# Fitting a nanobody to a helical patch on an AbiEii toxin

Alanine, valine and leucine side chains offer a binder no hydrogen bonds, so a helical surface rich in them must be matched largely by shape. This site, on a Pseudomonadota nucleotidyl transferase of the AbiEii/AbiGii toxin family, combines such a surface with positive charges and a proline-rich loop. All structures and binding changes here come from a prediction model's assessment of each variant, not from measurement.

Target sequence: MARKPAVPDWETLLAQAAILQTEVPGAVLVGGTAAALHAGHRISFDHDHVIRDLGRNYGAAIAALESIAGWRTQRRVRGKLVLGGIHGIDAGLRNQRRSQPLETTSISLKNGAKLRIPTVAEMLRIKAFLVVERNATRDYLDVAALSHHLGLRDSTKALGRMSDLYAQFAGEGGDMLVSLAVKLANPDPYDLTEVDLSEYKGIIAPWNHWHAVQAQCRALAVALLKAAPPASPPGAGKNS

Starting nanobody: EVQLVESGGGLVQAGGSLRLSCVASGINIKGDIMAWYRQPPGNERDWVATITDTDTDYADSVKGRFTVSRDNAKNTLYLQMNSLEPEDTATYYCWDLQARIWGQGTLVTVSS

Predicted structure:
């Protein structure tokens, strides 16, 4: 019987991510894998990198990816993404949507390779942005775990930067931080009825229960209101 | 038109009590996260109290003296302020998170 696509060993996936970063300078590993590396709440097999200015460097980025041993390009969208695999393990490189650079850190793998990921604070901001933009169950899960890991005080400090860093996505009259607080106060992800948290690889208590995710998200929303009054001046709440 | 209108402020002697009201129109406040803030003269706006469906929470400076509550039937948020101190002098504002609006404010002056 033909072998199903490889189920990656997490160590192998991380080693391949480090190889990708060697060939594509400026790539940062993000997504569920970076969140999991920080919070330890689940195992993710997402091999997603972001890079600044992919549009300007698209041809060079493809050439660099295709120079990686075992790389196969599967899909590309000019200026936005390149998807493929390394020895049959899925990998992707995407254009960073935020204009300001990501705050990053380097971690050491067991084999001595270095891997660039966002800091805990930045990963929390990235996932919080996805709560607003995508509203997926996994985004709330990762925000809950990351904010628990960091603690509420440091989480509200980290999230306080979102109005500035994500201003381009807030819409007219909107405040990214207020939009986030609304979502966190009453989580209603689009895929909640389709997701079983207990089936996430490596999931640990209490995160295997949606109620625990909701409780942490709600606590974070309340903490945001305590840490900083919303920016709207008196009387500006009318949208005339 | 969506708006919040605070009332019940005024001049009161230290040790006295006031009850502030925040009446909402154009929205239903049931289930919303709402908060009271205050702005002392010449200072920034400070958090005072928060109410959710299940919880209330208070700034340390008012804990035990102030009580936030709401009456969903009247679409009104309240702040009961007891044992008032001169440091409580401020313009008090209500905020509805889901509606993303401030009230106009009501002035509380606590005399020595």

Numbering runs sequentially along each chain, without an antibody scheme. Every replacement is in the binder, and each design builds on the best design so far.

## The helical face and its borders

What happens on changing Ile33 to Phe and Leu97 to Ile? Ile33, in CDR1, grazes target Ala185 and Leu225, while Leu97, in CDR3, rests against Ala181, Val182 and Leu225. The pair is predicted to destabilize the complex. Ile97 keeps the same partners and Phe33 meets target Ala185, Arg218, Val222 and Leu225, so the contacts do not explain the setback.

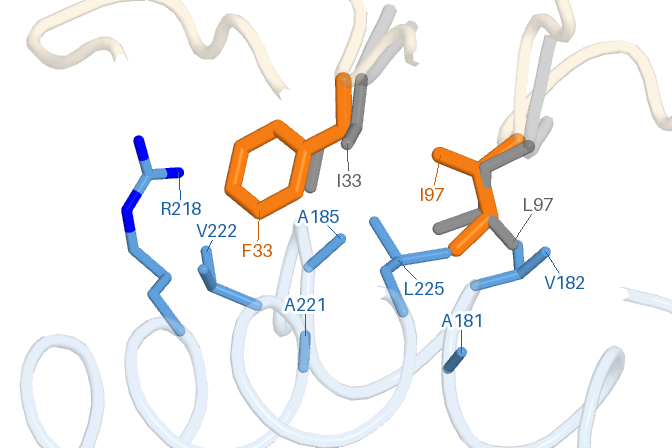
Leu97 to Ile and Ile33 to Phe, with old side chains gray, new ones orange, and target residues including Val182, Ala185 and Leu225 blue. In every panel, a dashed line is a polar contact in that particular model; only those that persist from model to model count as bonds in the text.

How does Thr52 to Val fare alongside Leu97 to Trp? Thr52, in CDR2, only brushes target Val222, whereas Leu97 sits on the hydrophobic patch. This design is expected to hurt badly. The model cannot place the binder reliably, perhaps because tryptophan overfills the leucine's space.

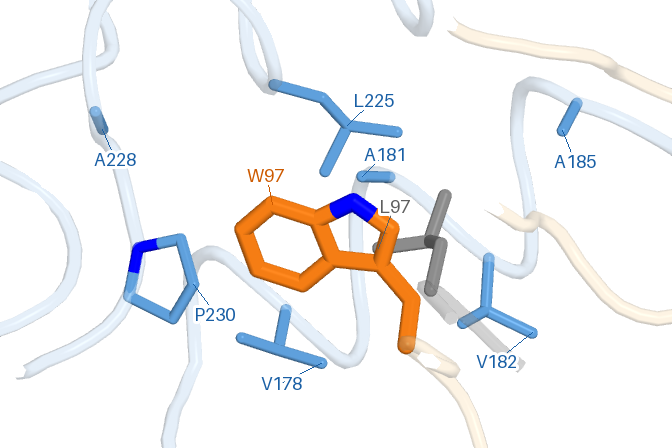
Leu97 to Trp among target Ala181, Val182 and Leu225.

What about two polar replacements, Ile33 to Gln and Gln98 to Ser? Like Ile33, Gln98 in CDR3 makes only glancing contact, in its case with target Ala185 and Asn186. Predicted stability is about the same, and the starting design stays. Gln33 and binder Thr50 now meet target Val222, while Ser98 has no lasting partner, so small gains and losses may cancel.

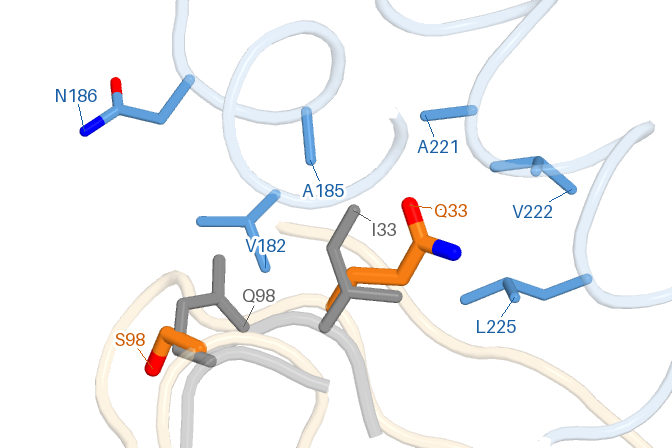
Ile33 to Gln and Gln98 to Ser near target Ala185, Asn186 and Val222.

What follows from Ile29 to Leu with Arg100 to Asp? Ile29, in CDR1, has no regular target contact, but Arg100, in CDR3, lies against target Val178 and hydrogen-bonds to Ser179. Severe destabilization is predicted, and no dependable binding arrangement emerges. Short, negative aspartate probably cannot reproduce arginine's reach, although Leu29 could also disturb its own loop.

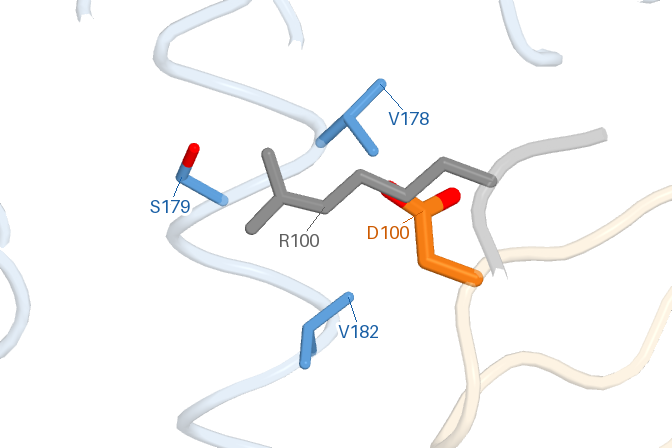
Arg100 to Asp beside target Val178, Ser179 and Val182.

How does the complex respond to Asp57 to Gln and Trp95 to Leu? Asp57, in CDR2, forms a salt bridge with target Lys226, and framework Trp95 leans on Pro230. The pair is expected neither to help nor to hurt, and is not kept. The binder shifts, Leu95 still reaches Pro230, and Gln57 merely skims Val222. The lost salt bridge may therefore be dispensable.

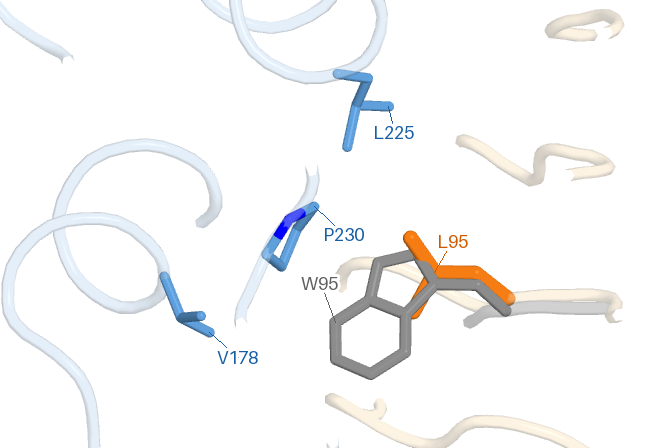
Trp95 to Leu with target Val178, Leu225 and Pro230.

What does Gln98 to Met do alone? The glutamine hovers at the edge of target Ala185 and Asn186. This replacement is predicted to stabilize the complex and is carried forward. Met98 settles against Ala185, whose methyl group probably suits a nonpolar chain better than an amide.

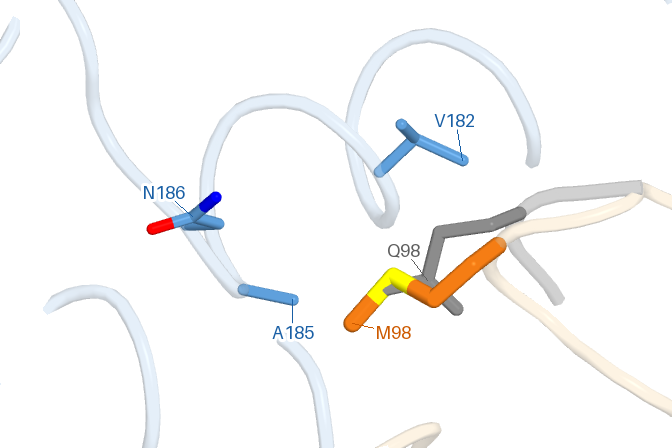
Gln98 to Met near target Val182, Ala185 and Asn186.

What comes of Asp57 to Tyr together with Arg100 to Tyr? In the best design so far, Asp57 pairs with target Lys226, and Arg100 spans Val178, Ser179 and Val182. The two rings are expected to hurt greatly. With no trustworthy placement of the binder, the cause is uncertain, though losing Arg100 is again a suspect.

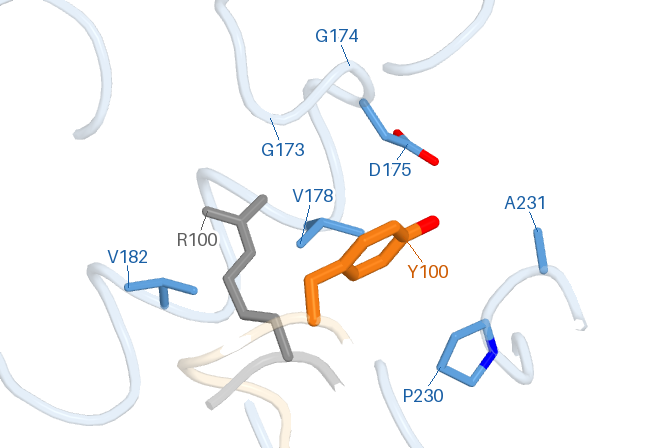
Arg100 to Tyr with target Gly173, Val178 and Val182.

## Around target Ala185, Arg218 and Val222

Where do Thr52 to Tyr and Ile101 to Glu lead? Thr52 lightly touches target Arg218 and Val222, and Ile101, in CDR3, just reaches Gly237 and Lys238. The prediction is a much less stable complex. Tyr52 presses on Val222, Glu101 has no steady partner, and the binder moves, parting its Arg100 from target Val182. Either the ring's bulk or the new charge could be responsible.

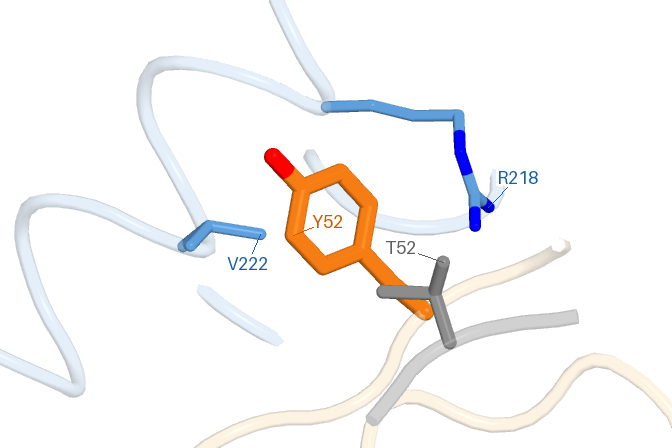
Thr52 to Tyr beside target Arg218 and Val222.

What if Asn28 to Thr accompanies Met98 to Gln? Asn28, in CDR1, makes no sustained target contact, while Met98 covers Ala185. This is expected to hurt. Thr28 remains unengaged, Gln98 hardly reaches Ala185, and a salt bridge from binder Asp53 to target Arg218 disappears. Undoing the earlier methionine gain is the likely cause.

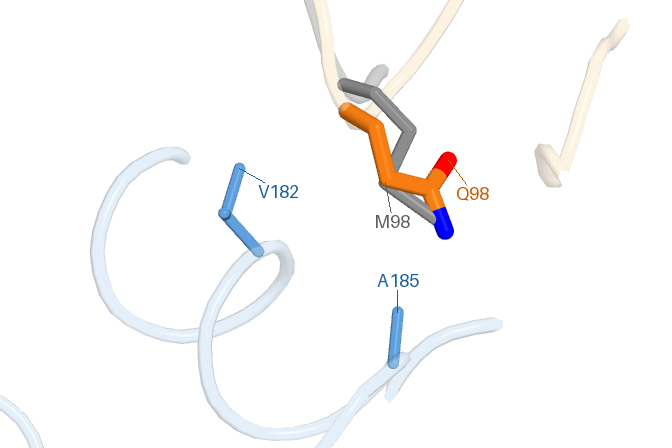
Met98 to Gln next to target Val182 and Ala185.

How do Ile33 to Met and Asp57 to Glu perform? Ile33 currently rests on target Arg218, and Asp57 bridges to Lys226. Together they are predicted to stabilize the complex, and both are kept. Met33 stretches over target Ala185, Ala221, Val222 and Leu225. Glu57 trades the salt bridge for contact with Val222, which binder Thr50 also meets. Flexible methionine plausibly molds to this nonpolar surface, but its share of the gain is not isolated.

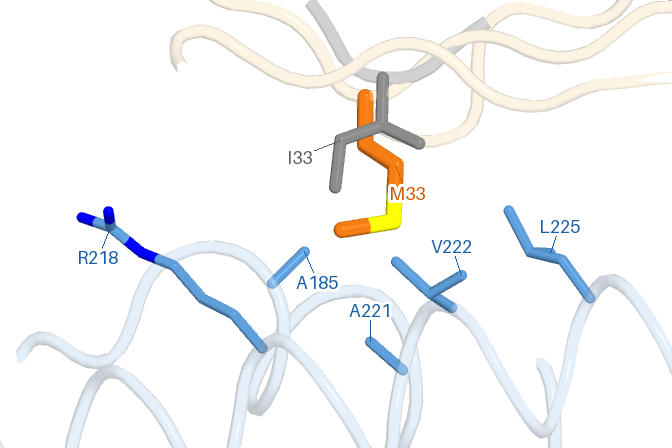
Ile33 to Met among target Ala185, Ala221, Val222 and Leu225.

What is the effect of Ala35 to Phe with Asp53 to Trp? Ala35, in CDR1, grazes target Leu225, and Asp53, in CDR2, pairs with Arg218. They are expected to hurt considerably. Each ring contacts its predecessor's partner, but the binder shifts and its Met33 leaves target Leu225. Crowding, the lost charge pair, or both may be to blame.

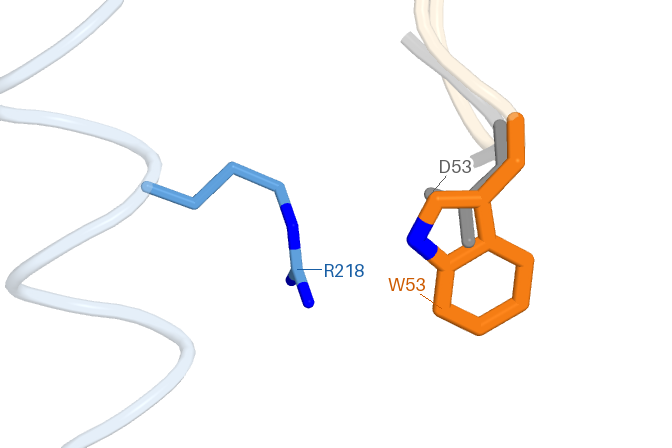
Asp53 to Trp beside target Arg218.

And Thr50 to Ile with Ala99 to His? Thr50, in CDR2, sits against target Val222, while Ala99, in CDR3, has no consistent contact. The pair is expected to help, and joins the best design so far. Ile50 covers both Val222 and Leu225, binder Glu57 forms a salt bridge with target Lys226, and Met98 firms up against Ala185. His99 stays unengaged, so added hydrophobic contact from Ile50 is the likelier explanation, though an indirect histidine effect is possible.

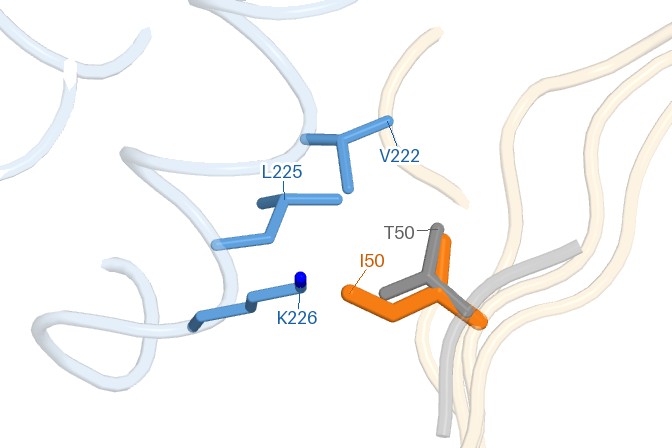
Thr50 to Ile with target Val222, Leu225 and Lys226.

## Across both helices

What results from Met33 to Leu and Asp53 to Asn? Met33 spans the target helices from Ala185 to Val222 and its neighbors, and Asp53 balances the charge of Arg218. The design is predicted to destabilize the complex sharply. Leu33 retains only Ala185 and Leu225, and neutral Asn53 scarcely touches Arg218. Reduced coverage and the missing salt bridge may both matter.

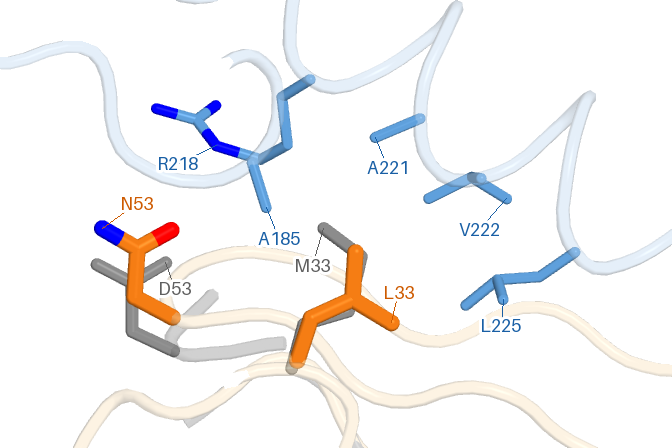
Met33 to Leu and Asp53 to Asn near target Ala185, Arg218 and Leu225.

How about Met98 to Asn with Arg100 to Leu? Met98 rests on target Ala185. Arg100 runs along Val178, Ser179 and Val182, hydrogen-bonding to Ser179 and the Gly173 backbone. A large loss of stability is predicted. Asn98 only brushes Asn186, Leu100 keeps just Val182, and binder Tyr37 loses its hydrogen bond to the Leu225 backbone. Leucine's side chain cannot hydrogen-bond and asparagine is a poor match for alanine, so both probably contribute.

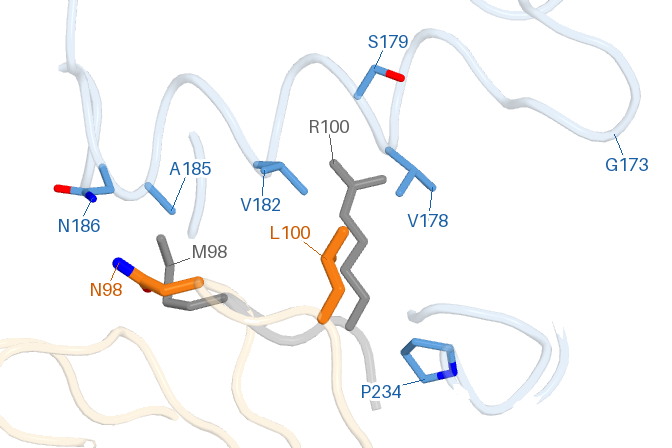
Arg100 to Leu and Met98 to Asn with target Gly173, Ser179, Val182 and Ala185.

What does Ile50 to Phe do by itself? The isoleucine lies across target Val222 and Leu225. This replacement is expected to hurt severely. Phe50 holds only Val222, and binder Arg45, Met98 and Arg100 each lose packing elsewhere, suggesting that an ill-fitting ring disturbs the wider interface.

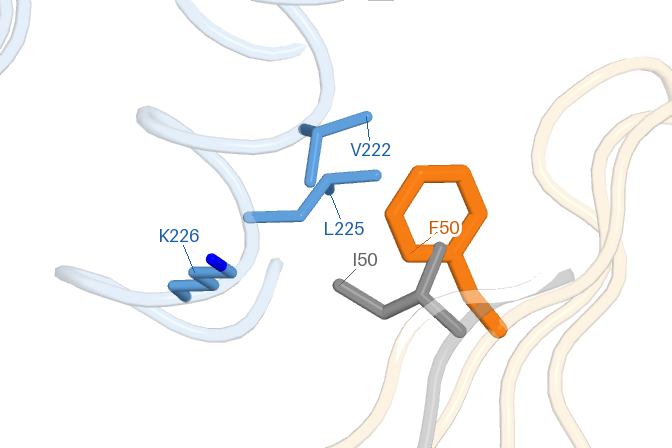
Ile50 to Phe beside target Val222, Leu225 and Lys226.

## The whole interface

The best design overall carries Ile33 to Met, Thr50 to Ile, Asp57 to Glu, Gln98 to Met and Ala99 to His. Its interface is confidently modelled, and the complex is predicted to be far more stable than the starting one.

Final nanobody: EVQLVESGGGLVQAGGSLRLSCVASGINIKGDMMAWYRQPPGNERDWVAIITDTDTEYADSVKGRFTVSRDNAKNTLYLQMNSLEPEDTATYYCWDLMHRIWGQGTLVTVSS

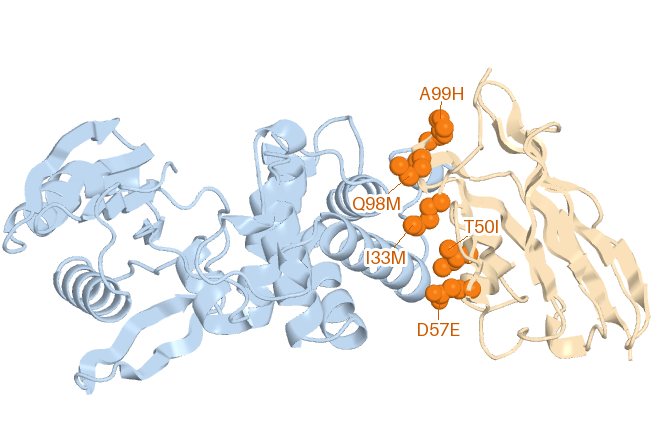
The final complex, with the target pale blue, the binder pale orange, and side chains that differ from the start as orange spheres.

The predictions favor medium-sized nonpolar side chains over the target's helices: binder Met33 across both, Ile50 on Val222 and Leu225, Leu97 on Ala181, Val182 and Leu225, and Met98 on Ala185. Only positions 50 and 98 are tested alone, so their preferences are the firmest.

Around that core, they favor a long hydrogen-bond donor, binder Arg100, toward target Gly173 and Ser179, and an acid, Asp53, facing Arg218. Glu57 pairs with target Lys226, though that bridge appears less essential. Framework Tyr37, Arg45, Trp95 and Trp102 cradle the target's Pro229 and Pro230, while Trp47 rests on Lys226.

The predictions argue against phenylalanine at binder position 50 and, less directly, against removing Arg100 or Asp53 and adding aromatic rings at 33, 35, 52 or 97. On this surface, fit appears to count for more than bulk.